# Shaping a minibinder against a Halorussus DUF7344 protein

The target is a DUF7344 domain-containing protein from Halorussus, and the sequence used here may be a single domain of it. The binding site is mostly helical, drawing on both ends of the chain and including a loop near the C-terminus.

Target sequence: MEFETAFDLLSNEYRRAVVALLDEEGSVPRDKLTARLLARGVGVSAEDDRTNRRQLRIALHHNHLPRLADAGVVTDDGEAITPTEELADLAAWLDESSHVAPTATTDLDDQLLAFYA

The binder has 68 residues, arranged as three helices after an opening loop.

Starting design: SNNWDSNDDIKKDFREIKRALKKAKDKKEALKVLIKFKRSVEKSKMDTDNKQLLIIFIRILIKKVAKS

Nothing here was measured: all structures and changes in binding are computed. Each variant is compared with its parent, the best design up to that point. Headings name swaps in the binder.

## Leucine 53 to isoleucine

This swap in helix 3 is expected to give a weaker binder. The parent's Leu53 rests against target Phe7, whereas the variant cannot be placed reliably on the target. Isoleucine branches closer to the backbone and may fit this arrangement less well, but there are no new contacts to confirm that.

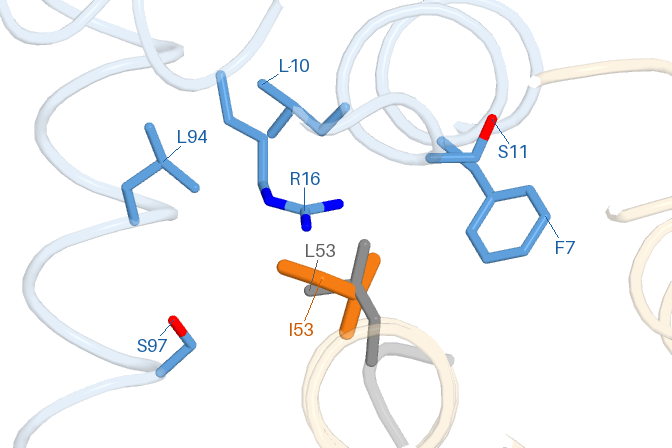
Leucine 53 to isoleucine near target Phe7, Leu10 and Arg16, with the old side chain gray, the new one orange and target residues blue. In every panel, a dashed line is a polar contact in that particular model; the text goes by what most predictions agree on, which may be fewer bonds.

## Isoleucine 60 to lysine

With lysine here, expected binding is about the same. Binder Ile60, in helix 3, lies against target Trp93, Glu96 and Ser97. Lysine instead forms a salt bridge with Glu96, and the binder shifts, pairing its Asp49 with target Arg16 while its Phe57 leaves target Phe7. New charge pairs plausibly offset lost packing, and the parent stays.

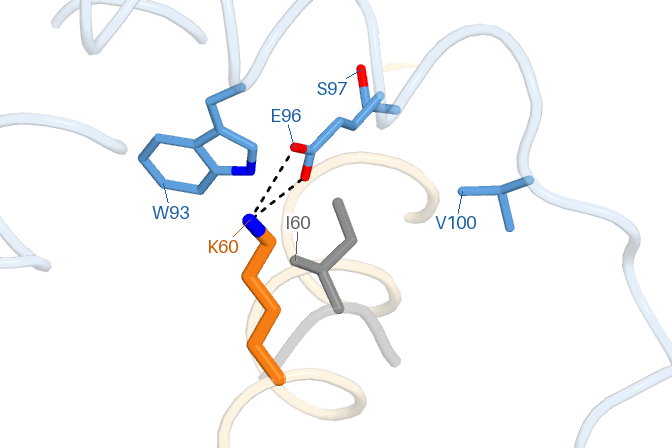
Isoleucine 60 to lysine, with target Trp93, Glu96 and Ser97.

## Leucine 54 to asparagine, phenylalanine 57 to isoleucine, isoleucine 58 to leucine

Together, these helix 3 swaps are expected to make a weaker binder. In the parent, Leu54 and Phe57 cover target Phe3 and Phe7, Phe57 also reaches target Leu10 and Trp93, and Ile58 only grazes Phe3. No dependable bound structure emerges for the variant. Smaller or more polar side chains probably cover this hydrophobic patch poorly, though no single swap can be blamed.

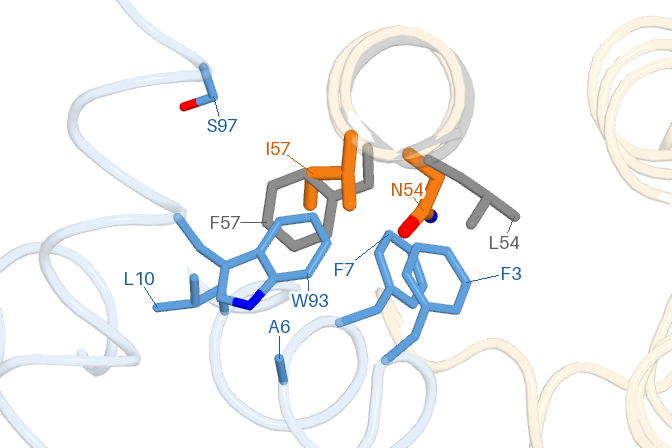
Phenylalanine 57 to isoleucine and leucine 54 to asparagine, overlaid on the parent's pose near target Phe3, Phe7 and Trp93.

## Isoleucine 56 to phenylalanine

A stronger binder is expected from this swap. Binder Ile56, in helix 3, touches target Ser97 and Val100. Phenylalanine keeps both and extends to Trp93 and Glu96, probably because its broad ring covers more surface.

The binder also shifts. Its Trp4 leaves target Phe7 and Asp8 for Tyr14, Gln55 and Leu56, and its Asp5 escapes the like charge of target Asp8. Either change may contribute. This variant becomes the parent.

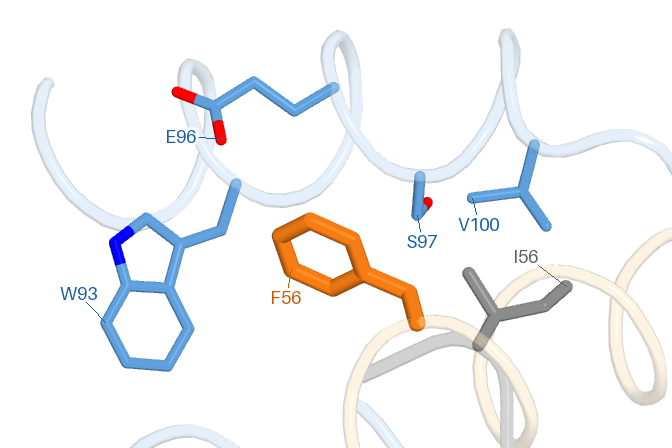
Isoleucine 56 to phenylalanine, with target Trp93, Glu96, Ser97 and Val100.

## Leucine 31 to isoleucine, glutamate 42 to arginine, isoleucine 55 to phenylalanine

The resulting variant is expected to be a weaker binder. In helix 2, Leu31 meets target Leu112 and Tyr116, but isoleucine makes no lasting contact. Binder Arg42 settles against target Thr103, which glutamate only skimmed, and Phe55 in helix 3 meets the same target Val100 and Pro102 as before. Lost packing at position 31 is a plausible cause, though it is not isolated.

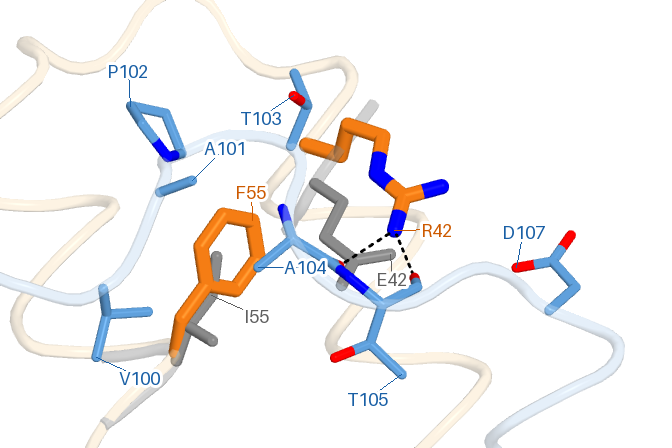
Isoleucine 55 to phenylalanine and glutamate 42 to arginine, with target Val100, Pro102 and Thr103.

## Phenylalanine 57 to valine

Valine here is expected to make a much weaker binder. The parent's Phe57 spans target Phe3, Phe7 and Trp93, and without it the binder finds no reliable placement. Valine is hydrophobic too, so this aromatic cluster appears to need the size and flat shape of a ring.

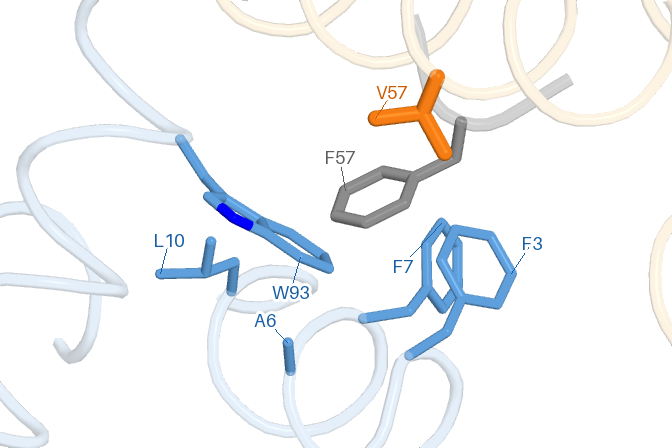
Phenylalanine 57 to valine, overlaid on the parent's pose among target Phe3, Phe7 and Trp93.

## Serine 1 to glycine, glutamine 52 to arginine, leucine 53 to isoleucine

This combination is expected to be a stronger binder, and it becomes the parent. Binder position 1 has no stable contact either way. In helix 3, Arg52 lies along target Ser98 and Val100 as glutamine did, keeping the hydrogen bond to Val100's backbone but not to Ser98's. Binder Ile53 retains target Leu10 and Arg16 and adds Phe7, while binder Phe57 gains target Ala6.

Fuller hydrophobic packing may explain the gain, but no swap can be credited alone. Isoleucine 53 was unfavorable in the starting design, so its effect may depend on its neighbors and the pose.

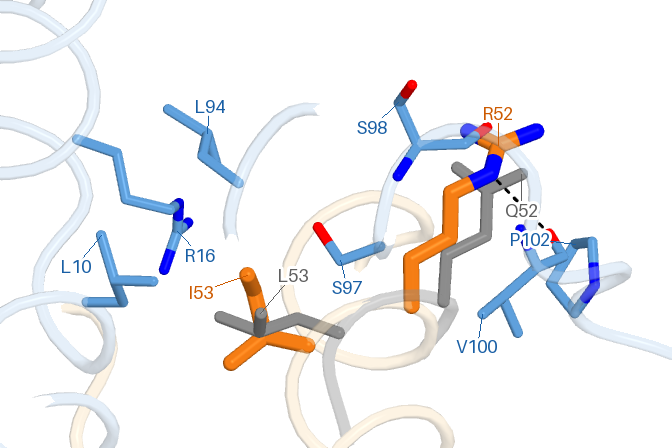
Glutamine 52 to arginine and leucine 53 to isoleucine, with target Leu10, Arg16, Ser98 and Val100.

## Lysine 27 to phenylalanine, arginine 39 to histidine, arginine 59 to valine

These swaps are expected to yield a much weaker binder. On the parent's helix 2, Lys27 leans on target Tyr116 and Arg39 forms a salt bridge with target Asp110. Its Arg59, in helix 3, hardly reaches target Val100. The variant has no trustworthy pose. Histidine, shorter and mostly neutral, is unlikely to keep the bridge, but all three swaps remove positive charge facing an acidic target.

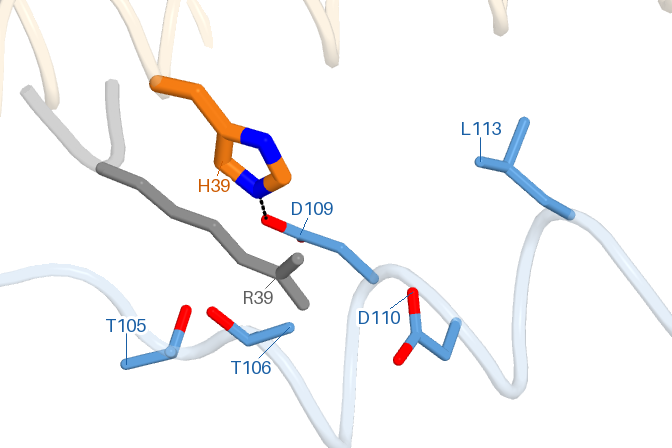
Arginine 39 to histidine, with target Asp109, Asp110 and Leu113.

## Leucine 31 to alanine, glutamate 42 to tyrosine, arginine 52 to lysine

Expect a much weaker binder from this set. Binder Ala31 loses leucine's contact with target Tyr116 and merely brushes Ala117. Binder Tyr42 extends from target Ala104 to Pro102 and Thr103, while Lys52 trades target Ser98 for Pro102 and loses the hydrogen bond to Val100's backbone. The pose shifts, and new salt bridges to target Asp110 and Arg16 apparently cannot compensate.

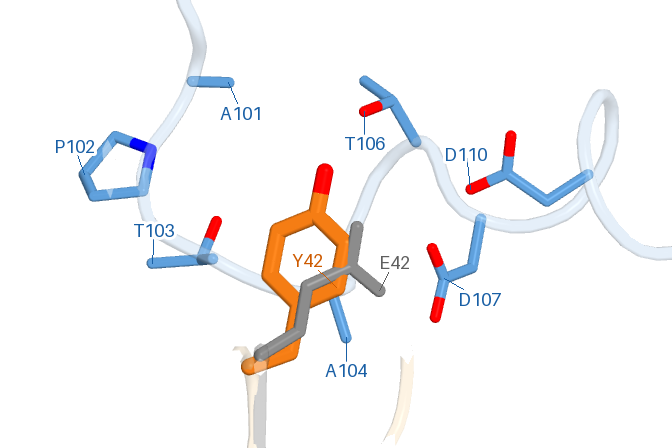
Glutamate 42 to tyrosine, with the parent overlaid on the new pose beside target Pro102, Thr103 and Ala104.

## Lysine 11 to glutamine

Glutamine in this helix 1 position is expected to give a stronger binder. Lysine forms a salt bridge with target Asp8 and touches Ser11, but also sits near the like-charged target Arg67. Glutamine hydrogen bonds to Asp8 and Ser11 and rests against Phe7, while binder Asn7 gains a hydrogen bond to Ser11's backbone. A neutral amide probably suits this spot because it keeps polar bonds without the repulsion. The swap is carried forward.

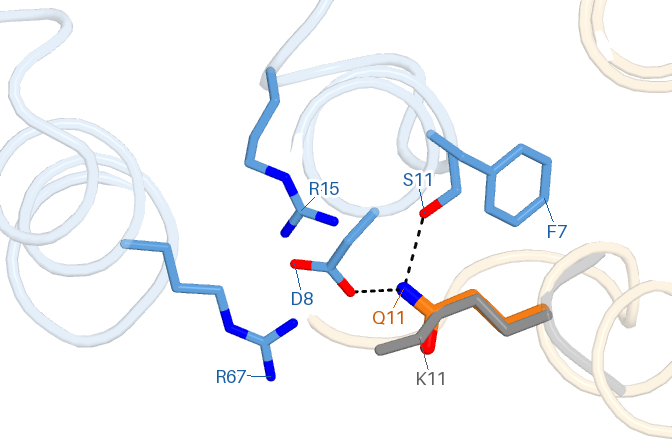
Lysine 11 to glutamine, with target Phe7, Asp8, Ser11 and Arg67.

## Lysine 32 to glutamate, aspartate 49 to isoleucine, leucine 54 to threonine

This variant is expected to be a much weaker binder. Binder Lys32, in helix 2, lies against target Leu113, and Leu54 against target Phe7, but their replacements scarcely reach those partners. Position 49 stays marginal to target Arg16, and binder Asn7 loses its hydrogen bond. Thinner packing is a likely cause, and glutamate may also be unwelcome near the target's Asp109 and Asp110.

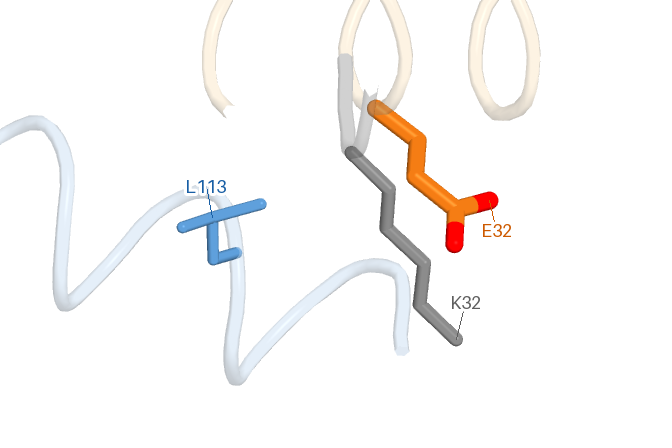
Lysine 32 to glutamate, with target Leu113.

## Lysine 18 to tyrosine, glutamate 42 to glutamine, leucine 54 to threonine

A weaker binder is the expected result. In helix 1, Tyr18 gives up lysine's salt bridge with target Glu4, and Thr54 no longer holds target Phe7. Binder Gln42 gains a hydrogen bond to the backbone of target Ala104, but binder Phe14 and Ile53 lose target Phe3 and Phe7, respectively. Every variant with a polar residue at 54 has fared worse, though always alongside other swaps.

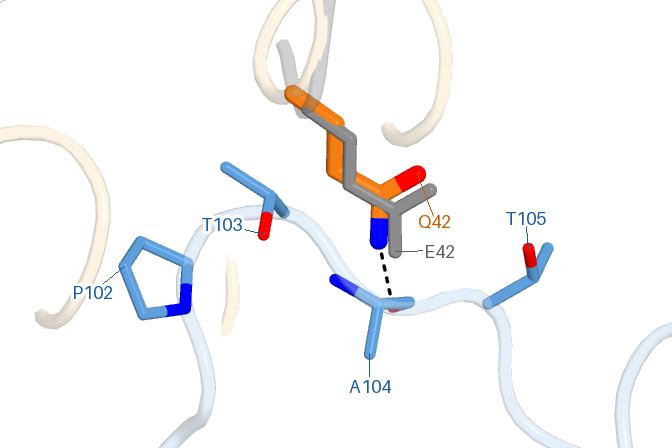
Glutamate 42 to glutamine, with target Thr103 and Ala104.

## Phenylalanine 14 to lysine, arginine 52 to serine, isoleucine 60 to asparagine

These changes are expected to produce a much weaker binder. In the parent, Phe14 of helix 1 covers target Phe3 and Phe7, Ile60 now meets target Phe3 and Trp93, and Arg52 holds target Ser98 and Val100. The variant's placement is too uncertain to read. Removing two hydrophobic side chains from the aromatic cluster could explain this, but the effects are entangled.

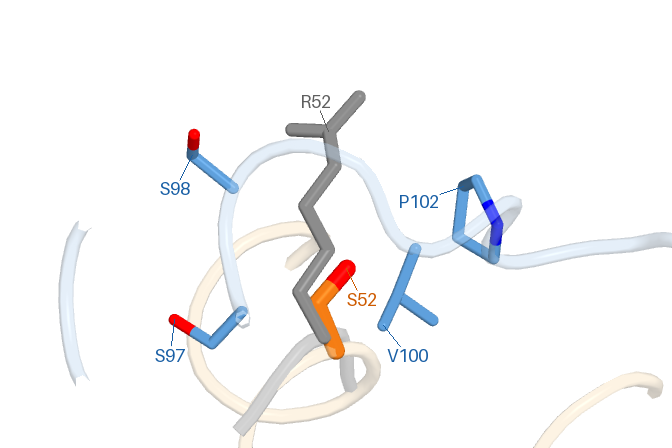
Arginine 52 to serine, overlaid on the parent's pose near target Ser98 and Val100.

## Arginine 52 to serine

On its own, this swap is expected to make a weaker binder. Serine only brushes target Ser97 and Val100, losing arginine's packing and its hydrogen bond to Val100's backbone. Binder Thr48 also leaves target Pro102. The position seems to need a long side chain that can donate a hydrogen bond to the target's loop.

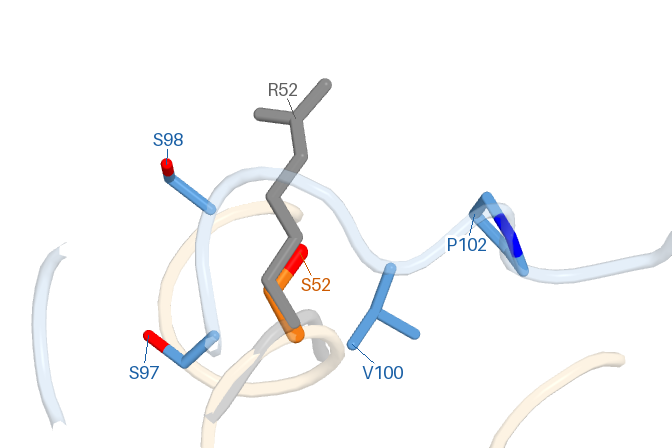
Arginine 52 to serine, with target Ser97, Ser98, Val100 and Pro102.

## Isoleucine 60 to asparagine

Asparagine alone is expected to give a much weaker binder, so it could account for much of the triple variant's loss. It keeps target Phe3 but loses Trp93, and binder Asn7 and Gln11 lose contacts with target Ser11. A short amide probably suits these rings poorly. Lysine, tolerated here in the starting design, offered a longer hydrocarbon stem and a salt bridge.

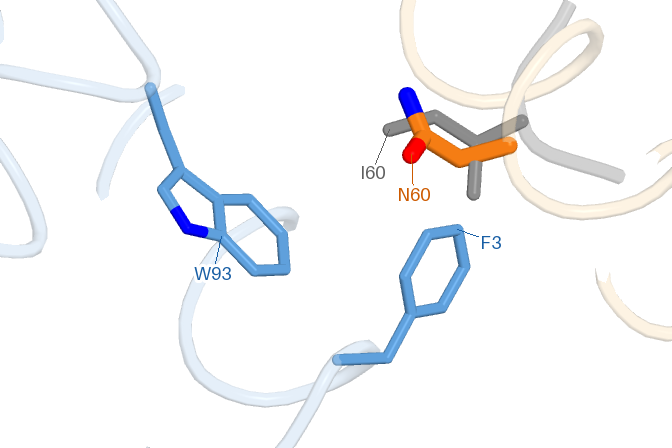
Isoleucine 60 to asparagine, with target Phe3 and Trp93.

## Lysine 27 to arginine, arginine 52 to glutamine, phenylalanine 57 to leucine

Although these swaps are chemically modest, a much weaker binder is expected. Binder Arg27 still meets target Tyr116, and Gln52 keeps the hydrogen bond to target Val100 while its packing moves to Pro102. Binder Leu57 retains target Phe7, Leu10 and Trp93 but loses Phe3 and Ala6, and binder Ile10 leaves target Phe7 and Ser11. Given the valine result, the missing ring is the likeliest cause, though untested separately here.

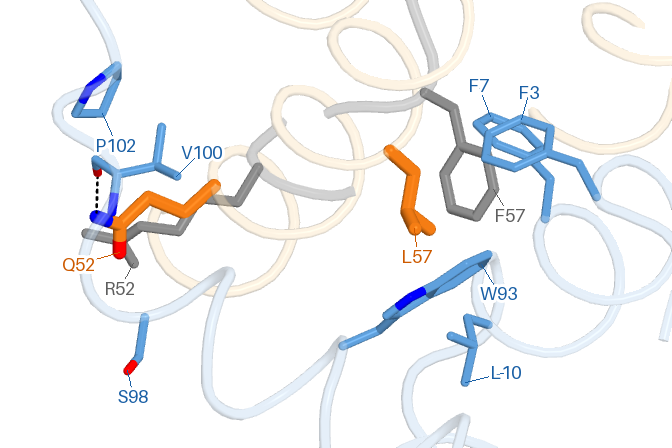
Phenylalanine 57 to leucine and arginine 52 to glutamine, with target Phe3, Phe7, Trp93 and Val100.

## Asparagine 7 to aspartate, glutamate 42 to glutamine, aspartate 49 to glutamate

The variant is expected to bind about as well as the parent, which stays. In the binder's opening loop, Asp7 loses asparagine's contacts with target Ser11 and Asn12. Binder Gln42 adds target Thr103, and the longer Glu49 reaches target Arg16 to form a salt bridge. Elsewhere, binder Arg59 pairs with target Asp107, while several contacts with target Tyr116 lapse. Gains and losses appear to cancel.

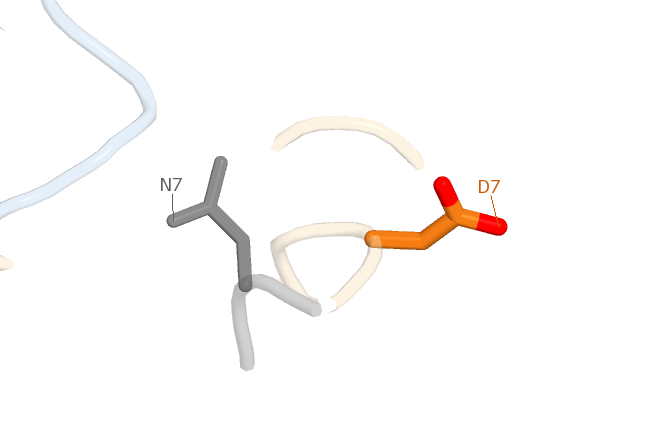
Asparagine 7 to aspartate, with the parent overlaid on the new pose and no target residue close enough to draw.

## What the predictions favor

The best design carries serine 1 to glycine, lysine 11 to glutamine, glutamine 52 to arginine, leucine 53 to isoleucine and isoleucine 56 to phenylalanine. It is expected to be a much stronger binder than the starting design, and its interface is modelled with confidence.

Final design: GNNWDSNDDIQKDFREIKRALKKAKDKKEALKVLIKFKRSVEKSKMDTDNKRILIFFIRILIKKVAKS

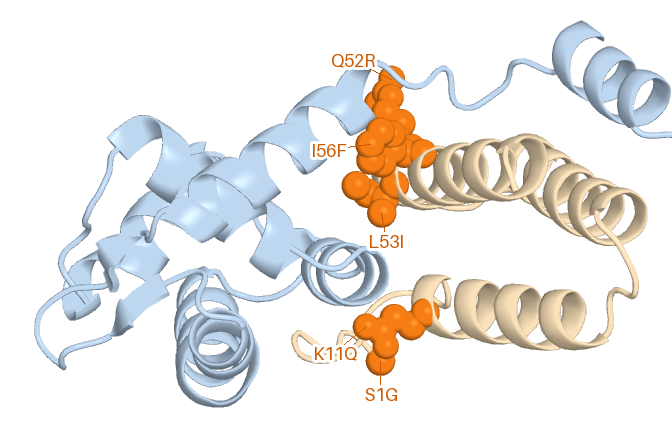
The final complex, with the target pale blue, the binder pale orange and side chains that differ from the start as orange spheres.

The predictions favor hydrophobic coverage of target Phe3, Phe7, Leu10 and Trp93. Binder positions 56 and 57 do best with phenylalanine, and 60 with isoleucine. Binder Phe14, Ile53 and Leu54 complete that surface, though the evidence for them comes from combined swaps.

Around this core, the predictions favor a neutral amide at binder position 11, between opposite target charges, and a long hydrogen bond donor at 52. More tentatively, they favor keeping binder Leu31 against target Tyr116, Lys32 against target Leu113, and positive charges at 18 and 39 facing target Glu4 and Asp110. The changes to avoid are shrinking the ring at 57, putting short polar side chains at 52, 54 or 60, and giving up core packing for extra contacts at the rim.